# Substitutions in a minibinder against a Knr4/Smi1-like protein

The target is a Knr4/Smi1-like domain-containing protein.

Target sequence: MDKDKVLDELKHIETSRAIKLPSAYKKFLSEEIQDKEVYEIKNKQGDSVYIFNYLDVVERNETYTIHDVEPDYFLIGQDGDLGYFICIKDSSDKIYSLDLGALGSLDMDEEAKDLYDLRA

Starting binder sequence: NEEDDEGLTEEERREKREKRIRVIREWLVLLRELLARNEVEVIEAIGEGQREKARRVYRQILDIIPFIRYLERILRALEAQ

Backbone model:
């Protein structure tokens, strides 16, 4: 089952990186996205936000070296240059955003209680 | 990013700009080092016949380059202020 495969891979990510992924995020990835390469949600403002699947999220954070600039956060999606993030230190379901060019310098903006709440 | 200037003094705006410049410069060093390592790795993977690895690393290079250029544009705009 694609759902169970995704949950197993996310558990592997958590143990191999010694992080905790939020419960609502893991549920969203396993149930809504699975292995889809392009997943678009519309936020409440009508903007298109693209959410990475379980493979792409690891690759994107490595490619942009996010951990070296924001070690407490994971980049989970984007709308152009606006990045969407979860916190990986407290297991909160909250979704944050910040322009990618401001990472490490400015505070994150709190966007939603979880990914389901972000979606219109 | 003009929302960041709300209620700030001139000195506070300067300090924020200077921090952004420092963070981006340090970030570009990391990304350029990663790009250089990936360029070597793609060549090595091709030479070893590791086609799937070569393809994955090549895709990373294609994503790193425009991100470096994006950060460079931000840096130039900040330095011009």
């Amino acid at each position: 089952m694609d759902k169970d495969k995704v949950l197993d891979e996310l558990k592997h990510i958590e143990t191999s990186r010694a992080i905790k992924l939020p419960s609502a995020y893991k549920k969203f990835l396993s149930e809504e996205i699975q292995d889809k390469e392009v997943y678009e949600i519309k936020n409440k403002q009508g903007d298109s936000v693209y959410i990475f699947n379980y493979l792409d999220v690891v690759e994107r954070n490595e490619t942009y070296t996010i951990h070296d600039v924001e070690p407490d956060y994971f980049l989970i999606g984007q709308d152009g240059d606006l990045g969407y993030f979860i916190c990986i230190k407290d297991s909160s379901d909250k979704i944050y955003s910040l322009d990618l060019g401001a990472l490490g310098s400015l505070d994150m903006d709190e966007e939603a209680k979880d990914l389901y709440d972000l979606r219109a | 990013n003009e929302e960041d200037d709300e209620g700030l003094t001139e000195e506070e705006r300067r300090e924020k700009r200077e921090k952004r410049i420092r963070v981006i410069r340090e970030w570009l060093v990391l990304l350029r080092e990663l790009l250089a390592r990936n360029e070597v790795e793609v060549i090595e993977a091709i030479g070893e016949g590791q086609r799937e690895k070569a393809r994955r690393v090549y895709r990373q290079i294609l994503d790193i380059i425009p991100f470096i250029r994006y950060l460079e544009r931000i840096l130039r705009a900040l330095e011009a202020q």

All structures and effects described here come from computer prediction, and real binding may differ.

## Design 1: Y70→L

Binder Y70, in helix 2, rests against target D81, L100 and G101 and hydrogen-bonds to D99 and the G101 backbone. If Y70→L were made, predicted binding would be severely compromised. No reliable complex emerges, and the starting binder remains the running best. Leucine lacks the ring and hydroxyl, which this version of the interface seems to need.

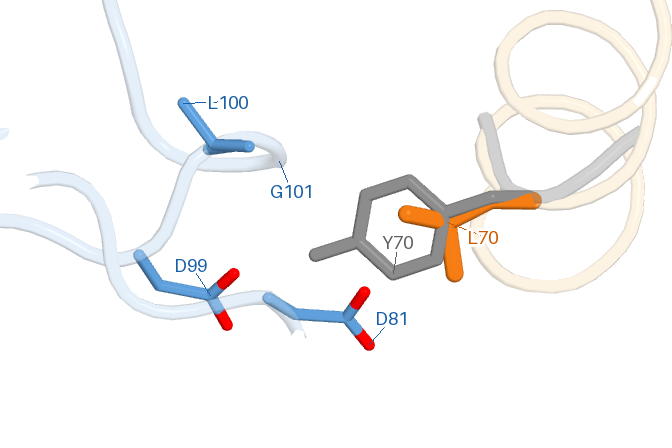
Y70→L near target D81, D99, L100 and G101, with the old side chain gray, the new one orange and target residues blue. Each close-up shows one of several predicted models, with close polar atoms joined by dashes; the discussion ignores those that don't recur across predictions.

## Design 2: K19→P

Binder K19, in helix 1, lies against target S105. With K19→P, the binder is expected to bind far less avidly. The model cannot place it with confidence. Proline has no backbone NH to donate and may distort the helix.

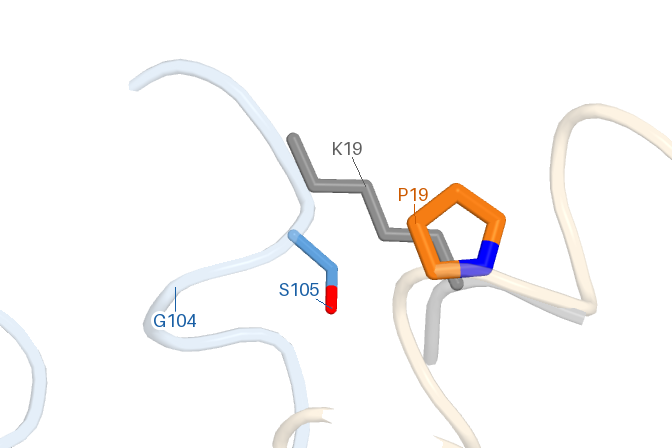
K19→P, overlaid on the earlier pose, near target G104 and S105.

## Design 3: K19→F/L31→Q/Q60→M

Besides the K19 contact with target S105, this design alters binder L31, which leans on target Y64, and binder Q60, which hydrogen-bonds to target T63. What the trio produces in the model is much weaker binding. There is no dependable pose, and no single substitution can be blamed.

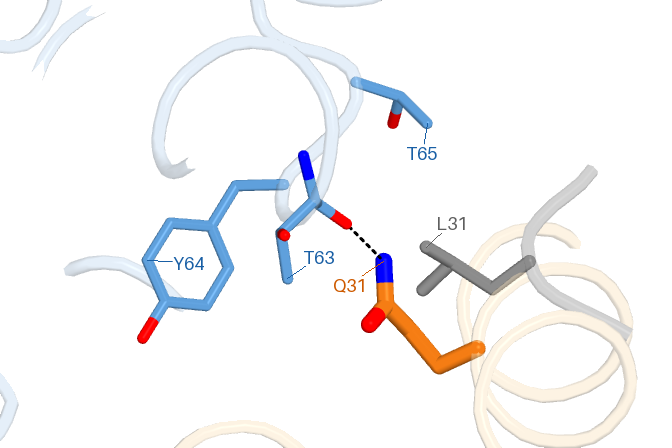
L31→Q near target T63, Y64 and T65.

## Design 4: K19→F/L31→Q

The binder's contacts with target S105 and Y64 change again, while Q60 stays. It seems from the prediction that this variant binds far less strongly than the running best. Its placement is again uncertain, so the loss does not require Q60→M. Polar glutamine may be a poor partner for the Y64 ring, though K19→F could also be responsible.

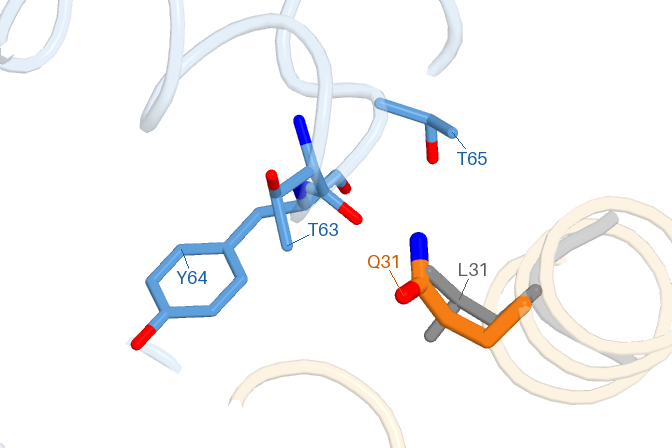
L31→Q, overlaid on the earlier pose, near target T63, Y64 and T65.

## Design 5: L31→I/Q60→K/L71→R

Binder L31 and Q60 meet target Y64 and T63, while binder L71 only grazes target G101. These substitutions leave the predicted hold much looser, without a credible pose. Isoleucine changes the shape offered to Y64 and the other two add positive charge, but their effects cannot be separated.

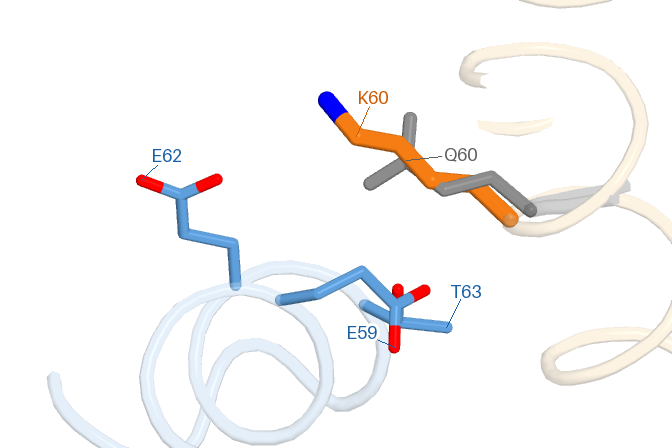
Q60→K, overlaid on the earlier pose, near target E59, E62 and T63.

## Design 6: K16→R/E26→R

In helix 1, binder K16 touches target L106, and E26 has no lasting partner. Modeling suggests that the binder gains affinity with K16→R/E26→R, which becomes the running best.

R16 still lies against L106 and R26 has no lasting partner either, so the contacts do not explain the gain. Replacing a negative charge with a positive one may suit this acidic target.

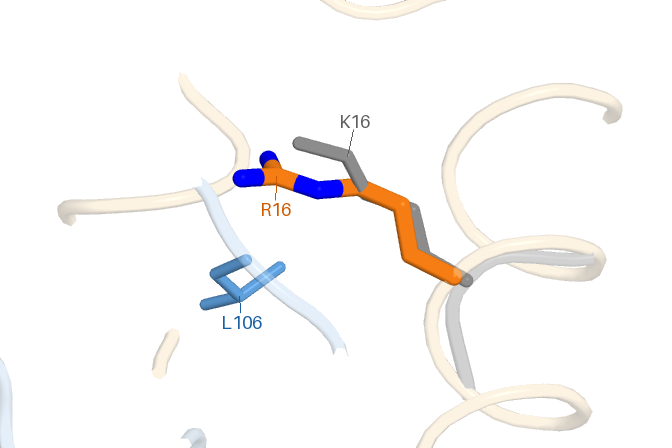
K16→R beside target L106.

## Design 7: D4→E/R20→G/D63→A

Binder D4, in a loop, makes no regular contact. Binder R20 hydrogen-bonds to the target's G101 backbone and touches A102 and S105. Binder D63 forms a salt bridge with target R60 but sits near the like-charged E59.

If these three substitutions were made, modeled binding would drop sharply. No convincing pose appears. Glycine removes the R20 side chain and tends to destabilize helices, making it a plausible but unproven cause.

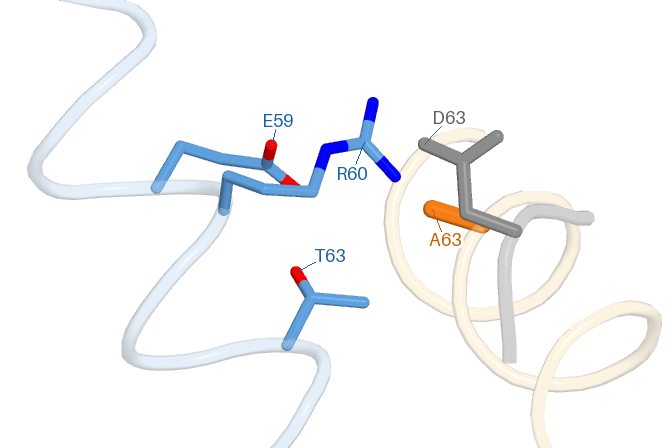
D63→A, overlaid on the earlier pose, near target E59, R60 and T63.

## Design 8: Q60→M

Binder Q60, in helix 2, hydrogen-bonds to target T63. With Q60→M, the binder may well bind about as before, by prediction, and the running best stands. Methionine only brushes target E59, E62 and T63, so the hydrogen bond appears dispensable.

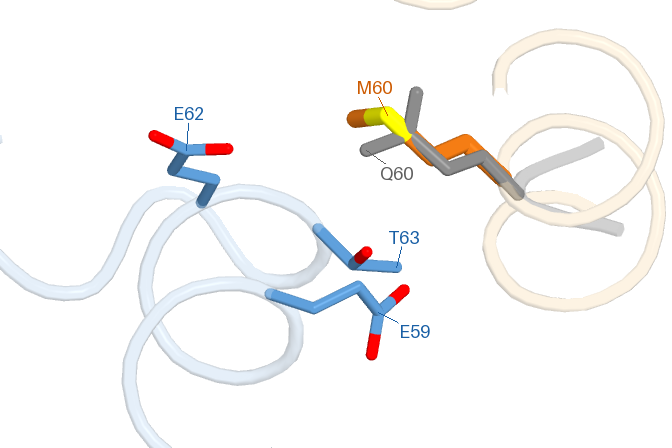
Q60→M near target E59, E62 and T63.

## Design 9: D4→Q/Y70→L

Binder D4 has no steady partner, whereas Y70 engages target D81 and D99 through G101. The computed result is far weaker binding, with no trustworthy pose. This echoes design 1 and suggests that neither the new arginines nor D4→Q makes up for the tyrosine.

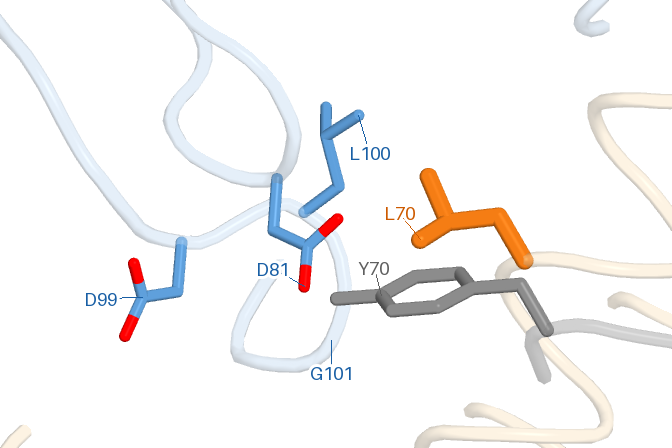
Y70→L near target D81, D99, L100 and G101.

## Design 10: D63→T

Binder D63, in helix 2, is attracted to target R60 and lies close to the repelling E59. The D63→T variant is predicted to bind much more strongly, and it becomes the running best.

Threonine nestles against target R60, T63 and Y64. Relief from repulsion and the packing of its methyl group probably outweigh the lost salt bridge. An exposed salt bridge often contributes little, because water competes for both charges.

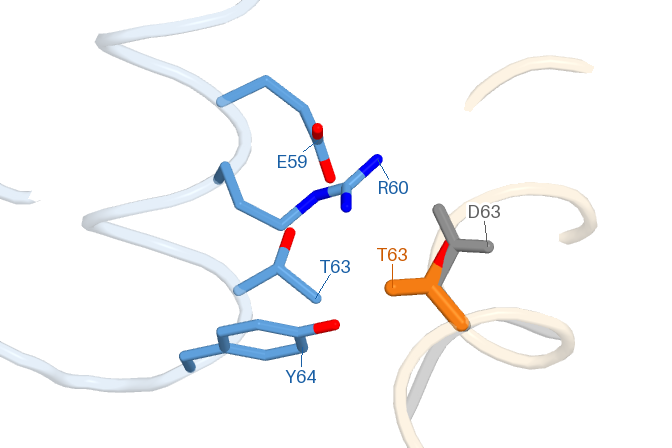
Binder D63→T among target E59, R60, T63 and Y64.

## Design 11: Q60→M/Y70→L

Binder Q60 hydrogen-bonds to target T63, and Y70 to target D99 and G101. Replacing both leaves the modeled hold far looser, and the pose is unresolved. Since Q60→M alone was neutral earlier, Y70→L is the likelier cause.

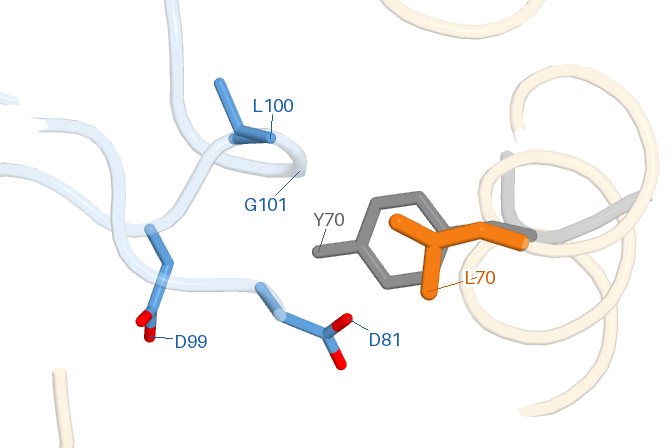
Y70→L beside target D81, D99, L100 and G101.

## Design 12: K19→F/Q60→M/Y70→L

This design takes the same pair and also replaces binder K19, the neighbor of target S105. Modeling suggests that the binder loses a great deal of affinity. It again has no clear placement, so phenylalanine offers no evident rescue.

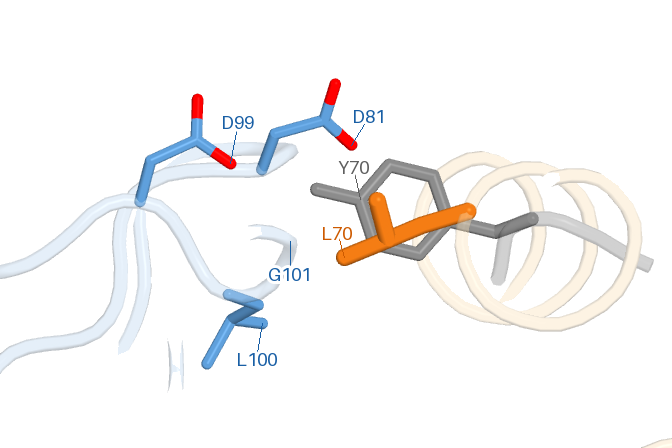
Y70→L with target D81, D99, L100 and G101.

## Design 13: V23→Y/I24→H/Y70→K

Binder V23 sits against target G104, I24 skims G101, and Y70 spans D81 and D99 through G101. If all three were replaced, predicted binding would suffer badly.

Yet new contacts abound. Binder Y23 touches target V69, L103 and G104 and hydrogen-bonds to E70 and the V69 backbone. H24 bonds to the G101 backbone, and K70 forms salt bridges with D81 and D99. Meanwhile, binder R16, K19 and R20 lose their packing against target L106, S105 and A102, respectively. The larger residues may push helix 1 out of place, costing more than the new bonds return.

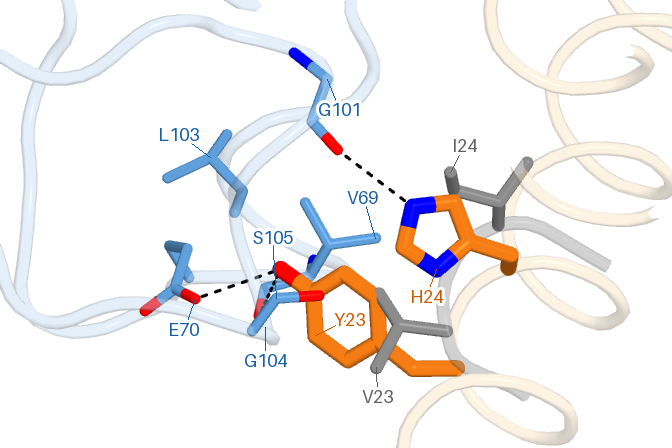
V23→Y and I24→H near target V69, E70, G101, L103, G104 and S105.

## Design 14: E3→P/L34→Q/Y70→L

Binder E3, in the opening loop, has no persistent contact. Binder L34 touches target T63, and Y70 retains its network around target D99 and G101. With E3→P/L34→Q/Y70→L, the binder is expected to bind more avidly, and this becomes the running best.

P3 now meets target L106, Q34 meets T65, and L70 keeps only the D81 contact. Proline may steady the loop while removing a negative charge, and glutamine may suit the polar T65. No one substitution can take the credit, but the cost of Y70→L evidently depends on its surroundings.

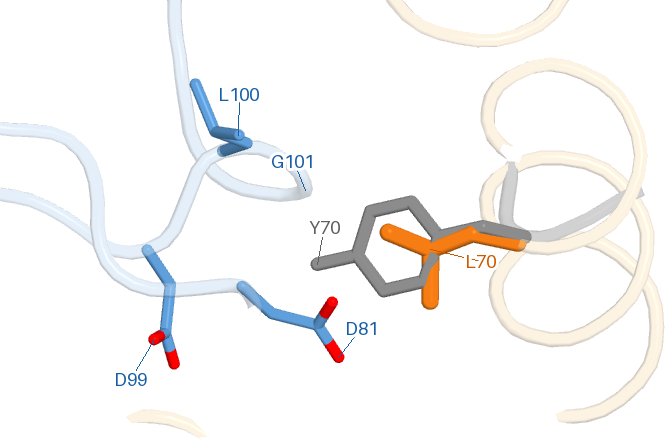
Y70→L alongside target D81, D99, L100 and G101.

## Design 15: D4→Q/E52→R

Neither binder D4 nor E52, in helix 2, touches the target consistently. What D4→Q/E52→R produces in the model is much weaker binding. Q4 hydrogen-bonds to the target's D107 backbone and R52 finds no partner, which leaves the loss unexplained. Making the binder more positive is apparently no general recipe.

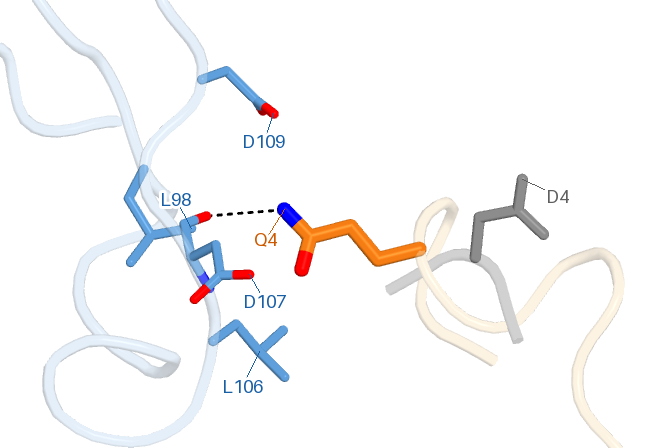
D4→Q near target L98, L106, D107 and D109.

## Design 16: D4→Q/T63→D

Binder D4 has no fixed partner, while binder T63 fits against target R60, T63 and Y64. It seems from the modeling that this variant binds less strongly than the running best.

Binder Q4 touches target L106, R20 gains a salt bridge with D99, and I24 and I74 reach G101. Binder D63 pairs with target R60 but again lies near E59. That repulsion and the lost threonine packing may outweigh the additions.

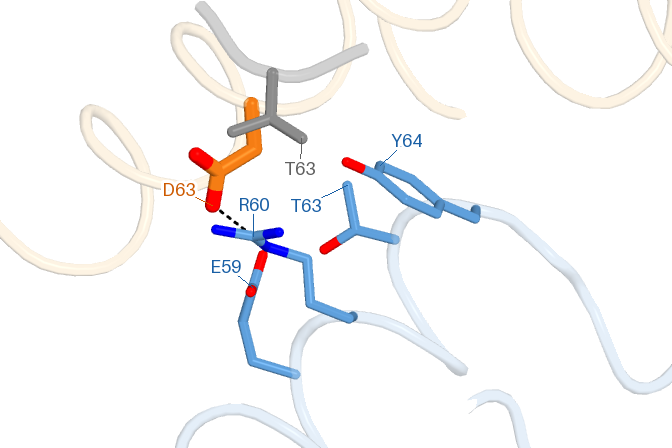
Binder T63→D among target E59, R60, T63 and Y64.

## Design 17: E2→N/D4→Q/K19→F

Binder E2 and D4 lack stable contacts, and K19 lies on target S105. The three substitutions leave the computed hold much looser.

N2 grazes target L106, Q4 bonds to the D107 backbone, and F19 still touches S105, so the contacts reveal no clear cause. Every design containing K19→F fares poorly, although none tests it alone.

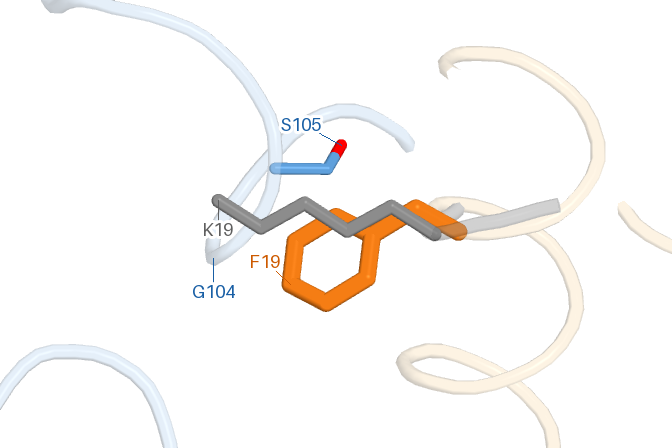
K19→F near target G104 and S105.

## Design 18: T63→D

Here only binder T63 changes, the residue that packs against target R60, T63 and Y64. Modeling suggests that the binder loses affinity with T63→D. Aspartate restores both the R60 salt bridge and the closeness to E59. This supports design 10 in reverse and could account for the decline in design 16.

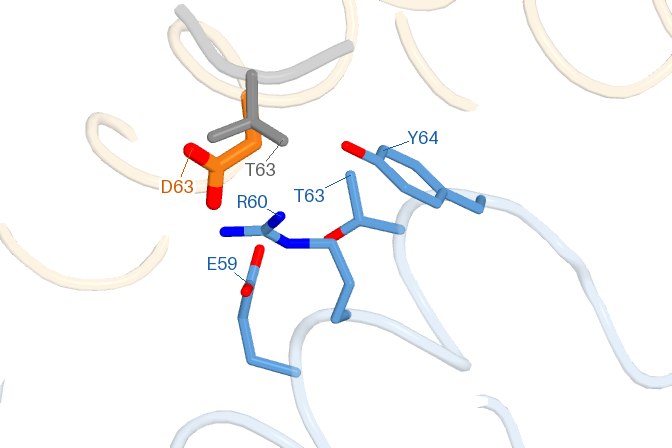
Binder T63→D near target E59, R60, T63 and Y64.

## What the predictions favor

The best binder overall is design 14, predicted to bind far more strongly than the start, with a confidently modeled interface. It carries E3→P/K16→R/E26→R/L34→Q/D63→T/Y70→L.

Final sequence: NEPDDEGLTEEERRERREKRIRVIRRWLVLLREQLARNEVEVIEAIGEGQREKARRVYRQILTIIPFIRLLERILRALEAQ

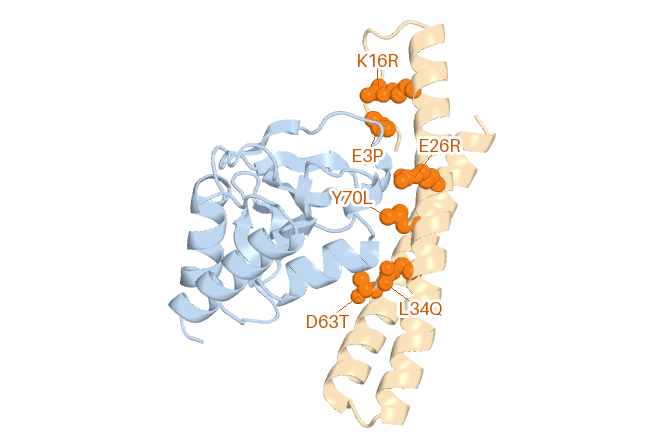
The final complex, with the target pale blue, the binder pale orange and the side chains that differ from the start as orange spheres.

Along target G101 to L106, the predictions favor keeping binder R20 for its backbone hydrogen bond, compact V23 against G104, and K19 against S105, with P3 and R16 on L106. Around target Y64, binder W27, L31 and F67 supply aromatic and hydrophobic packing. W27 also hydrogen-bonds to T65 and the Y64 backbone, though neither it nor F67 was varied. Nearby, binder R26 now bonds to the target's D68 backbone, and Q34 rests on T65.

The clearest preference is for small, neutral threonine over aspartate at binder position 63. Position 60 tolerates glutamine or methionine. Position 70 favors tyrosine, with leucine succeeding only alongside P3 and Q34.

The predictions argue against proline at binder position 19 and an acid facing target E59. Less certainly, since these came in combinations, they disfavor glycine at 20, bulky rings at 19, 23 and 24, and replacing L31.